# Mutating a nanobody against an S26 peptidase domain

The surface covered by this nanobody lay mainly along an N-terminal strand of its target, a peptidase S26 domain-containing protein from Robiginitomaculaceae, and extended onto neighboring strands and a loop. It mixed hydrophobic side chains, charged groups and backbone available for hydrogen bonding.

Target sequence: MFEIVKVRGMSMHPTLAPGDYLILTKARSQMKNLRAGFVVVVDHPKFGIIVKRIKSRGANHIRLIGDGTTSTDSDRLGDIPLSWIKGRVRLIITPKGIRRL

Starting nanobody: QVQLQESGGGLVQAGGSLTLSCAVSGLISRFYEAGWFRQAPGKEREFVAAIRSLNGRTYYTDSVKGRFTISRDNAKNTVFLQMNSLKPEDTAVYYCAASLLSIGNPSPNEEDYDYWGQGTQVTVSS

Here is the predicted structure of the unmutated complex.
């Protein structure tokens, strides 16, 4: 039902920091209703396992952006098929507590 | 409690093959990375190979590429290291290691792995 991953990079700074843990859902309703603003884990064939915010959504794909970045990140990542999305981030576990997304 | 249990080590002639196994239990997520490190006498422990549960992608240190293959059996939660064309330089204690999946590629640094097995001796005779 839920899965957990570790944050090791700065690509989602300041929303995520190294040492945070992310709680993901793969629930069908959450995946069906993905929209701009949601944070997702993606298995990208070129860039590996990444965590990014949804910039926009089309019928069969999304566009991604990192927090604190420009449209350059979206262009570099391109259109992301929905099948590459491995979960939506719902909770962030930090040393200071748990945050909802 | 996460537990890693290695098996399959032993003595083998140069040019031979061995398969190491690592049973992984107690992880709180199906998203993990697991791998193998080795330590030869008098040397620091070094990265050998890793595999990510999410996508099955594999990573190897240069000295074993083409000779070693890491794989896993999702049903049994077991990670394997197939070692072919073994050389005396491969003689070491081999440790299974694991952690929750991290964003990006697996780290070659042992300090980024939270859980460790006890090790299994591999000895390659000339």
């Amino acid at each position: 039902m839920f899965e957990i991953v570790k944050v090791r990079g700065m690509s989602m700074h300041p929303t995520l920091a190294p040492g945070d843990y992310l709680i993901l859902t793969k629930a069908r309703s959450q995946m069906k209703n993905l929209r701009a603003g949601f944070v997702v884990v993606v298995d990208h064939p070129k860039f590996g396992i990444i965590v990014k915010r949804i910039k926009s959504r089309g019928a069969n794909h999304i566009r991604l952006i990192g927090d604190g970045t420009t449209s350059t990140d979206s262009d570099r990542l391109g259109d992301i098929p929905l099948s590459w999305i491995k979960g939506r981030v719902r909770l962030i576990i930090t040393p200071k507590g748990i945050r909802r997304l | 409690q996460v537990q890693l249990q290695e098996s399959g080590g032993g003595l083998v002639q140069a040019g031979g093959s061995l398969t190491l196994s690592c049973a992984v239990s107690g992880l709180i997520s199906r998203f993990y990375e697991a791998g193998w490190f080795r330590q030869a006498p008098g040397k620091e422990r070094e990265f050998v190979a890793a595999i990510r549960s999410l996508n099955g992608r594999t990573y190897y240190t240069d000295s074993v590429k083409g000779r070693f293959t890491i794989s896993r059996d999702n049903a049994k939660n077991t990670v394997f290291l197939q070692m072919n064309s073994l050389k005396p330089e491969d003689t070491a204690v081999y440790y299974c290691a694991a952690s929750l999946l991290s964003i990006g590629n697996p780290s070659p640094n042992e300090e980024d792995y939270d859980y460790w097995g006890q090790g299994t001796q591999v000895t390659v005779s000339s």

Numbering runs sequentially along each chain, without an antibody numbering scheme. All structures and outcomes here were predicted by a model, and none was tested experimentally.

At the start, the binder's CDR1 loop lay against target E3 and I4, CDR2 reached target D43, I49 and K86, and CDR3 paired its backbone with target K6 and I49. Each design was made from the best one so far, the incumbent, and compared with it.

## R to H at position 30

Mutating R to H at position 30, in CDR1, gave a higher predicted affinity. The arginine had formed a salt bridge with target E3 but also sat near the like charge of target K26. Histidine kept the packing and backbone hydrogen bond to E3 and replaced the salt bridge with a hydrogen bond. A shorter, mostly neutral side chain probably satisfied the glutamate without repelling the lysine. This design became the incumbent.

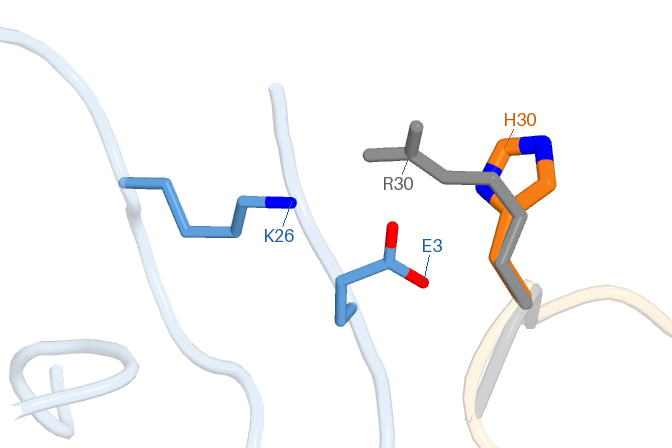
R to H at position 30 near target E3 and K26, with the old side chain in gray, the new one in orange and target residues in blue. Throughout, dashed lines are the polar contacts of just the one model drawn; a bond that most other predictions lack is treated as absent in the text.

## L to F at position 100

With L to F at position 100, in CDR3, predicted affinity was about unchanged. Leucine had rested on target I4, K6 and Y21, whereas phenylalanine touched only I4 and Y21. The patch seemed to accept either hydrophobic shape, and the incumbent stayed.

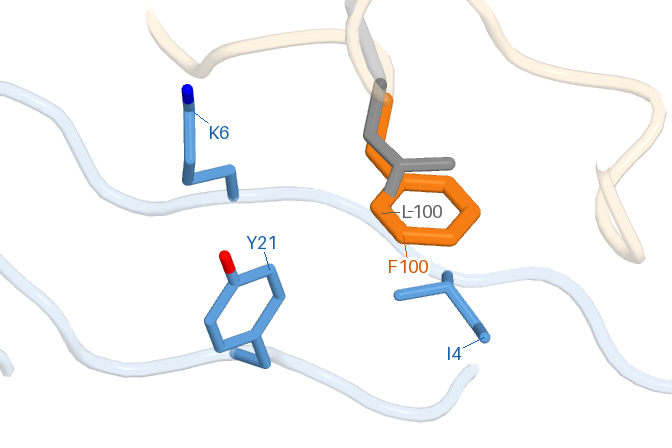
L to F at position 100, with target I4, K6 and Y21.

## F to N at position 31

The calculation disfavored F to N at position 31, in CDR1. The ring had packed against target E3 and V5, while asparagine offered only a hydrogen bond to E3. Binder S29 also lost its hold on target I4, and binder H30 its backbone bond to E3. In this background, the new polar contact apparently did not make up for a looser CDR1, and the mutation was set aside.

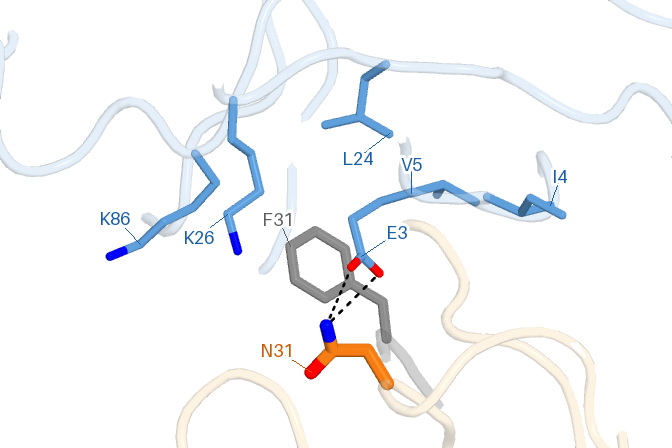
F to N at position 31, with target residues including E3, I4 and V5.

## F to N at position 31 and L to F at position 100

Combining F to N at position 31 with L to F at position 100 was inferior by the score. Binder N31 now packed on target E3 as well as hydrogen bonding to it, and binder F100 covered target I4 and Y21. The same neighboring CDR1 contacts vanished as with N31 alone, suggesting that F100 did not repair them. The incumbent remained.

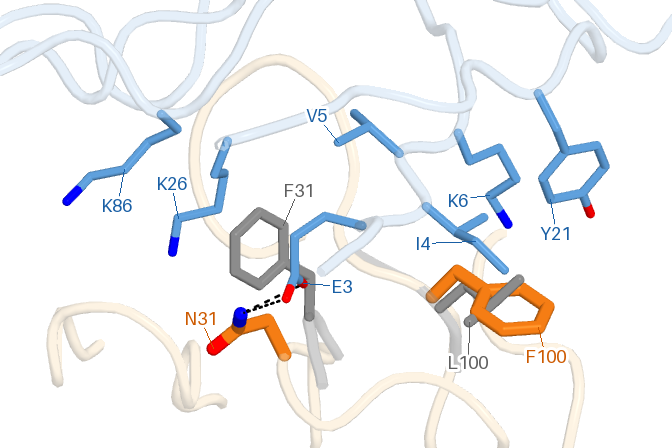
F to N at position 31 and L to F at position 100, with target residues including E3, I4, V5 and Y21.

## L to Y at position 101

Predicted affinity was far lower after mutating L to Y at position 101, in CDR3. Leucine had packed against target V5 and I49 while its backbone paired with target K6. The model could not place the mutant reliably, and it was dropped. A rigid ring with a polar tip may have fitted poorly so close to the backbone pairing.

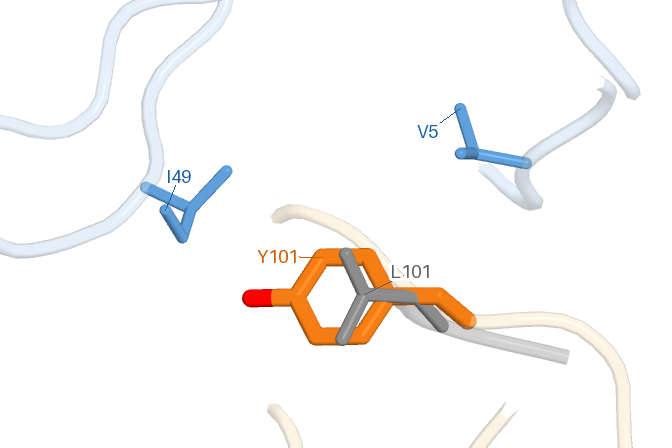
L to Y at position 101, with target V5 and I49.

## L to F at position 101, I to T at position 103 and D to R at position 114

Together, the CDR3 mutations L to F at position 101, I to T at position 103 and D to R at position 114 were expected to hurt badly. No dependable complex emerged, and the incumbent stood. Binder L101 and I103 had covered a hydrophobic patch including target V5, I49 and V51, and binder D114 had formed a salt bridge with target K6. Added bulk, lost hydrophobic surface and charge reversal were all plausible causes that could not be separated.

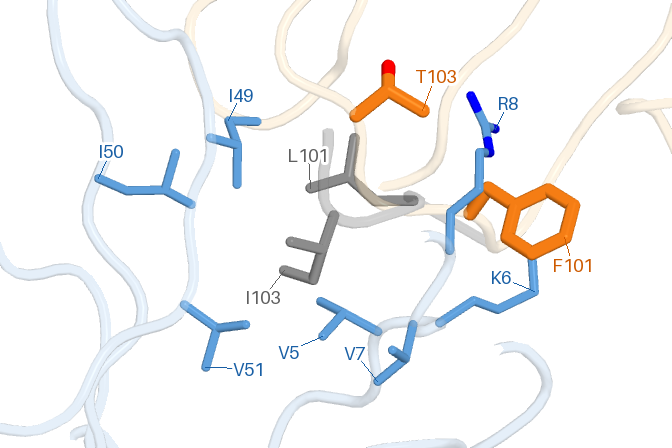
L to F at position 101 and I to T at position 103, laid onto the earlier pose, with target residues including V5, K6, I49 and V51.

## L to R at position 54

Mutating L to R at position 54, in CDR2, lowered predicted affinity. Leucine had packed on target I49 and K86, but arginine merely grazed target D43 and K86. It likely gave up hydrophobic contact without earning a salt bridge to the aspartate. Leucine was retained.

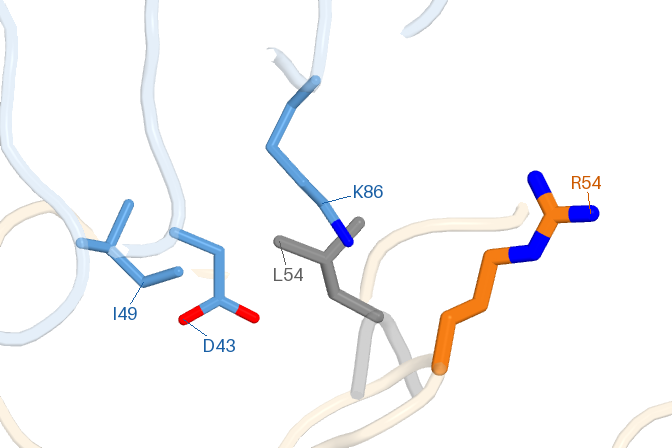
L to R at position 54, with target D43, I49 and K86.

## H to W at position 30

The calculation strongly disfavored H to W at position 30. Histidine had engaged target E3 through both side chain and backbone, whereas the tryptophan design had no trustworthy pose. The larger ring system may have been unable to reproduce that arrangement, and H30 stayed in the binder.

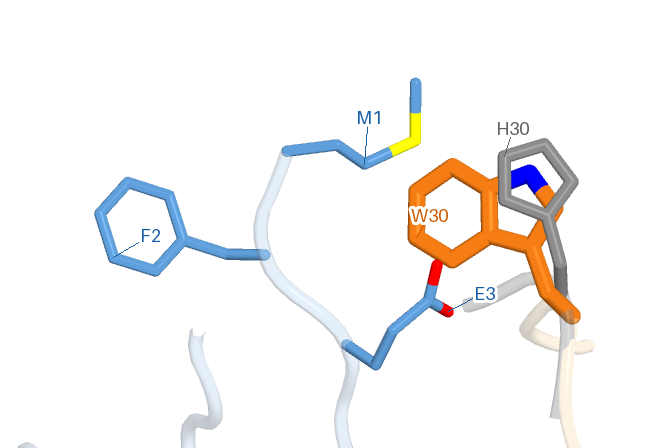
H to W at position 30, with target M1, F2 and E3.

## E to L at position 33, L to D at position 100 and D to E at position 112

The design with E to L at position 33 in CDR1, plus L to D at position 100 and D to E at position 112 in CDR3, was far inferior by the score. Its placement was uncertain, and it was discarded. Binder E33 had only brushed target R8, and binder D112 target K6 and R8, while binder L100 had packed on target I4, K6 and Y21. Putting a charge on that largely hydrophobic patch was a plausible cost, although no mutation was isolated.

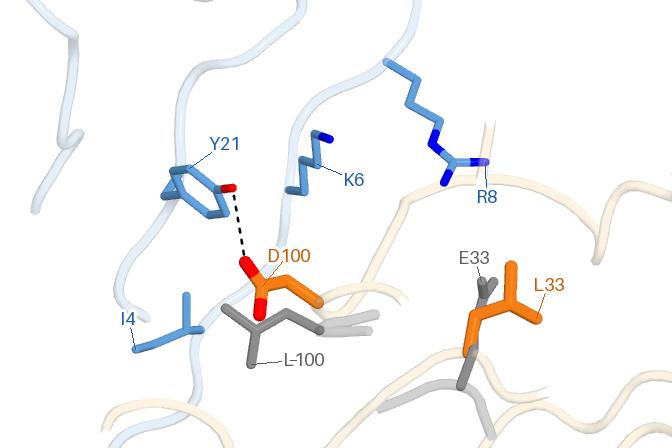
E to L at position 33 and L to D at position 100, with target I4, K6, R8 and Y21.

## S to K at position 99

Changing S to K at position 99, in CDR3, was expected to hurt greatly. Serine had hydrogen bonded to target K6, and the mutant yielded no reliable pose. A long, positive side chain probably crowded or repelled the target's lysine. The incumbent was kept.

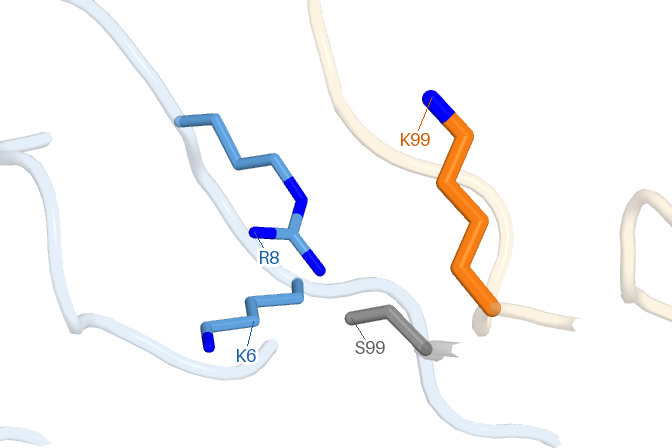
S to K at position 99, with target K6 and R8.

## F to N at position 31, E to D at position 33 and L to F at position 100

The calculation favored the combination of F to N at position 31, E to D at position 33 and L to F at position 100. Binder N31 bonded to target E3 through side chain and backbone, while binder S29 and H30 lost their hydrogen bonds to it. Binder F100 lay on target I4 and Y21, and binder I103 gained packing on target V7.

The other two mutations had been disfavored as a pair, so D33 made the difference in this background. Yet it had no steady target contact, where glutamate had brushed target R8. The contacts did not explain the benefit, which may have come through loop shape. All three mutations entered the new incumbent.

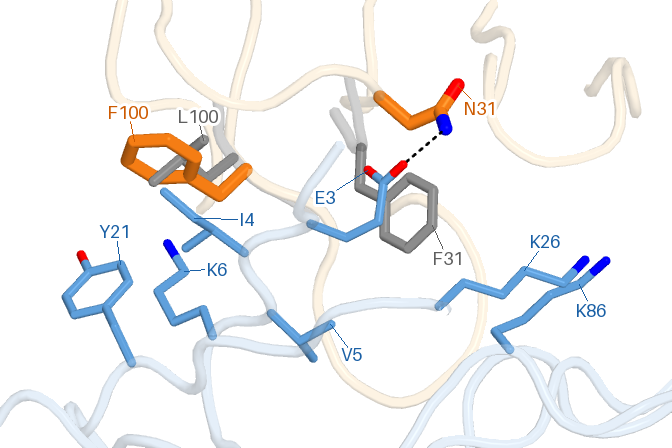
F to N at position 31 and L to F at position 100, with target residues including E3, I4, K6 and Y21.

## S to A at position 29

With S to A at position 29, in CDR1, predicted affinity fell steeply. Serine had packed on target I4 and hydrogen bonded to its backbone, but alanine made no lasting contact. Binder I28 also left I4, and binder N31 lost contacts with target E3. The hydroxyl thus appeared to anchor the loop, and serine was kept.

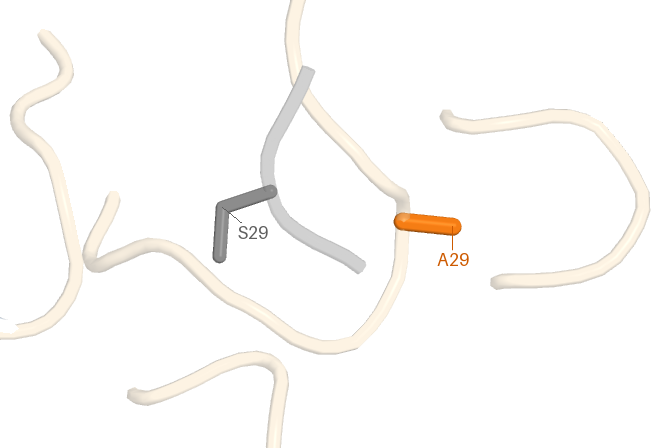
S to A at position 29, with the old binder laid onto the new pose and no target residue near enough to draw.

## R to K at position 52, L to Y at position 54 and S to G at position 107

Mutating R to K at position 52 and L to Y at position 54 in CDR2, along with S to G at position 107 in CDR3, proved far inferior by the score. Binder R52 and L54 had both packed on target I49, with L54 also reaching target D43 and K86, while binder S107 had scarcely met target R8. Disturbed packing around I49 was one possible cause, but the uncertain pose and joint mutations left this open. The incumbent held.

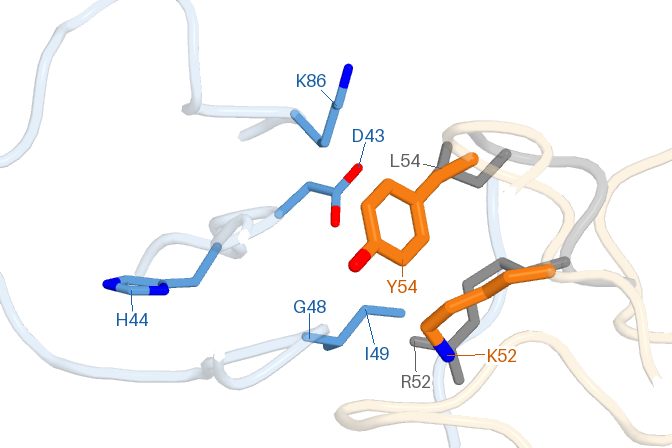
R to K at position 52 and L to Y at position 54, laid onto the earlier pose, with target residues including D43, I49 and K86.

## G to R at position 104 and D to G at position 114

The CDR3 pair of G to R at position 104 and D to G at position 114 gave a much lower predicted affinity. The model found no convincing complex, and neither mutation was kept. Binder G104 had paired its backbone with target I49, a close approach that may leave no room for arginine. Removing binder D114 also took away the salt-bridge partner of target K6, so either mutation could have been responsible.

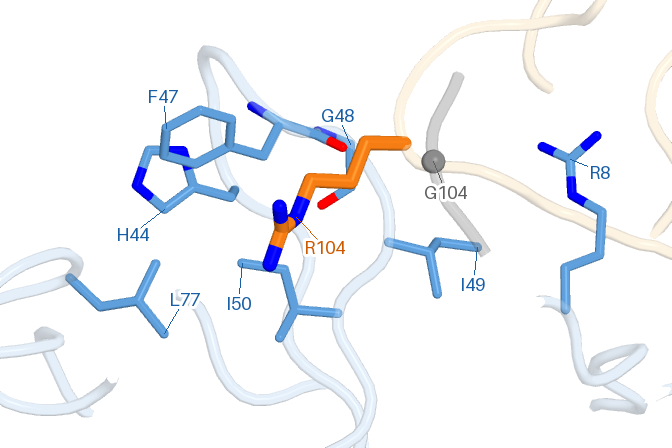
G to R at position 104, laid onto the earlier pose, with target residues including F47, G48, I49 and I50.

## F to P at position 100

Mutating F to P at position 100 was expected to hurt. Proline still touched target I4 and Y21, but binder R52 and L54 came off target I49, and binder N55 stopped packing on target D43. Its constrained backbone may have shifted how the whole nanobody sat. Phenylalanine stayed.

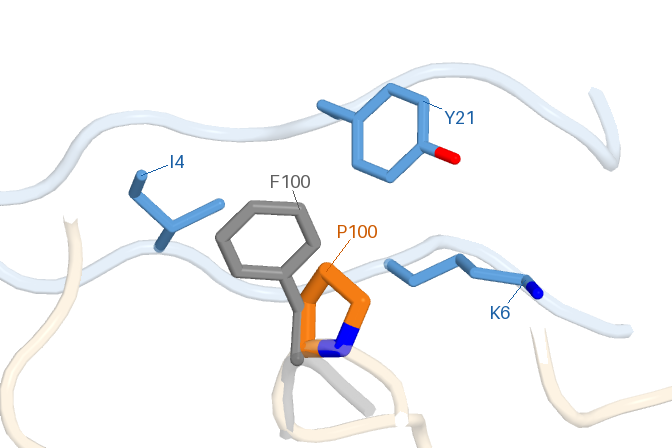
F to P at position 100, with target I4, K6 and Y21.

## L to M at position 101

The score barely distinguished L to M at position 101 from the incumbent. Methionine preserved the backbone pairing with target K6 and packed on target V5 in place of I49, while binder R52 and L54 also left I49. A flexible hydrophobic chain seemed tolerable where tyrosine had not been, but leucine was retained.

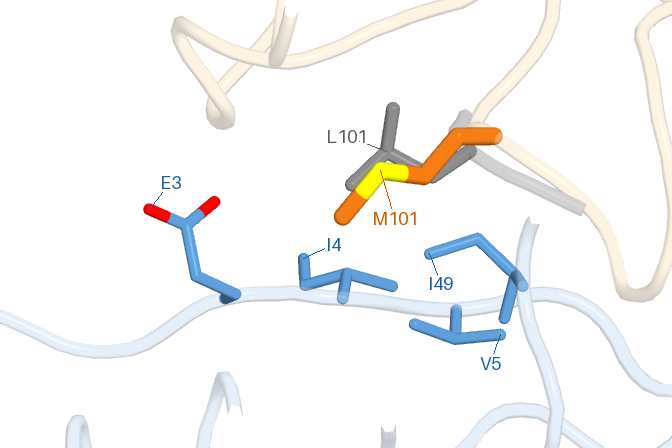
L to M at position 101, with target E3, I4, V5 and I49.

## S to T at position 53 and S to T at position 102

Predicted affinity was higher with S to T at position 53, in CDR2, and S to T at position 102, in CDR3. Neither side chain at position 53 contacted the target steadily. Binder T102 kept serine's packing on target K6 but lost its contacts with target R8. Meanwhile, binder I28 and H30 gained contacts with target F2, and binder S29 regained its hydrogen bond to target E3. Threonine's branching may have steadied the loops, though neither mutation could be credited alone. Both were carried forward.

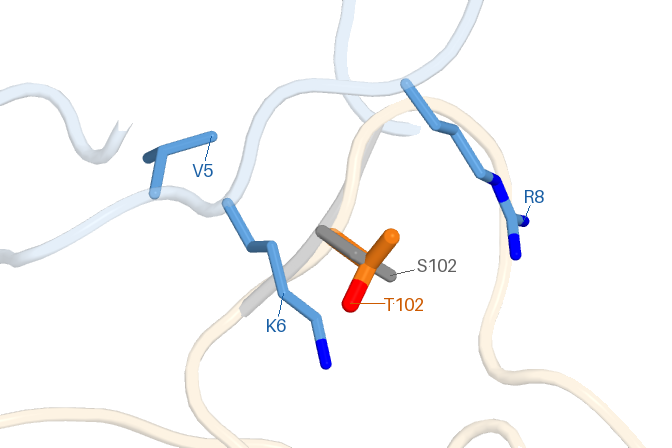
S to T at position 102, with target V5, K6 and R8.

## What this target wants from a binder

That last design was the best overall and far superior to the start by the score, with a confidently predicted interface. It carried the new binder residues H30, N31, D33, T53, F100 and T102.

Final nanobody: QVQLQESGGGLVQAGGSLTLSCAVSGLISHNYDAGWFRQAPGKEREFVAAIRTLNGRTYYTDSVKGRFTISRDNAKNTVFLQMNSLKPEDTAVYYCAASFLTIGNPSPNEEDYDYWGQGTQVTVSS

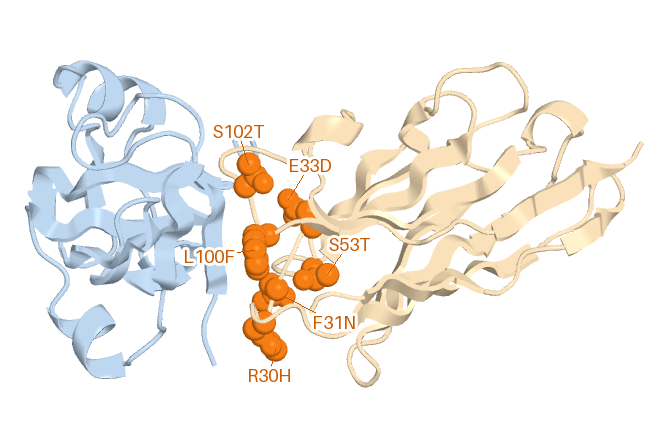
The final complex, with the target in pale blue, the binder in pale orange and side chains that differ from the start as orange spheres.

The predictions favored a binder that gripped the target's N-terminal strand with both CDR1 and CDR3. In CDR1, that meant the hydroxyl of S29 on the backbone of target I4 and a compact polar histidine at position 30 beside target E3. Binder N31 was favored only in a design that also had D33.

In CDR3, the calculation preferred leucine or phenylalanine at position 100, over target I4 and Y21, and leucine or methionine at position 101, by target V5 and I49. Binder L101, I103 and G104 supplied the backbone pairing, and the acidic D112 and D114 met target R8 and K6, although positions 103, 104, 112 and 114 were never mutated alone. In CDR2, hydrophobic L54 covered target I49, while N55 and R57 engaged target D43.

The predictions argued against alanine at position 29, tryptophan at 30, arginine at 54, lysine at 99, proline at 100 and tyrosine at 101. They favored modest changes that left the backbone hydrogen bonds of CDR3 and the hydrophobic packing around them intact.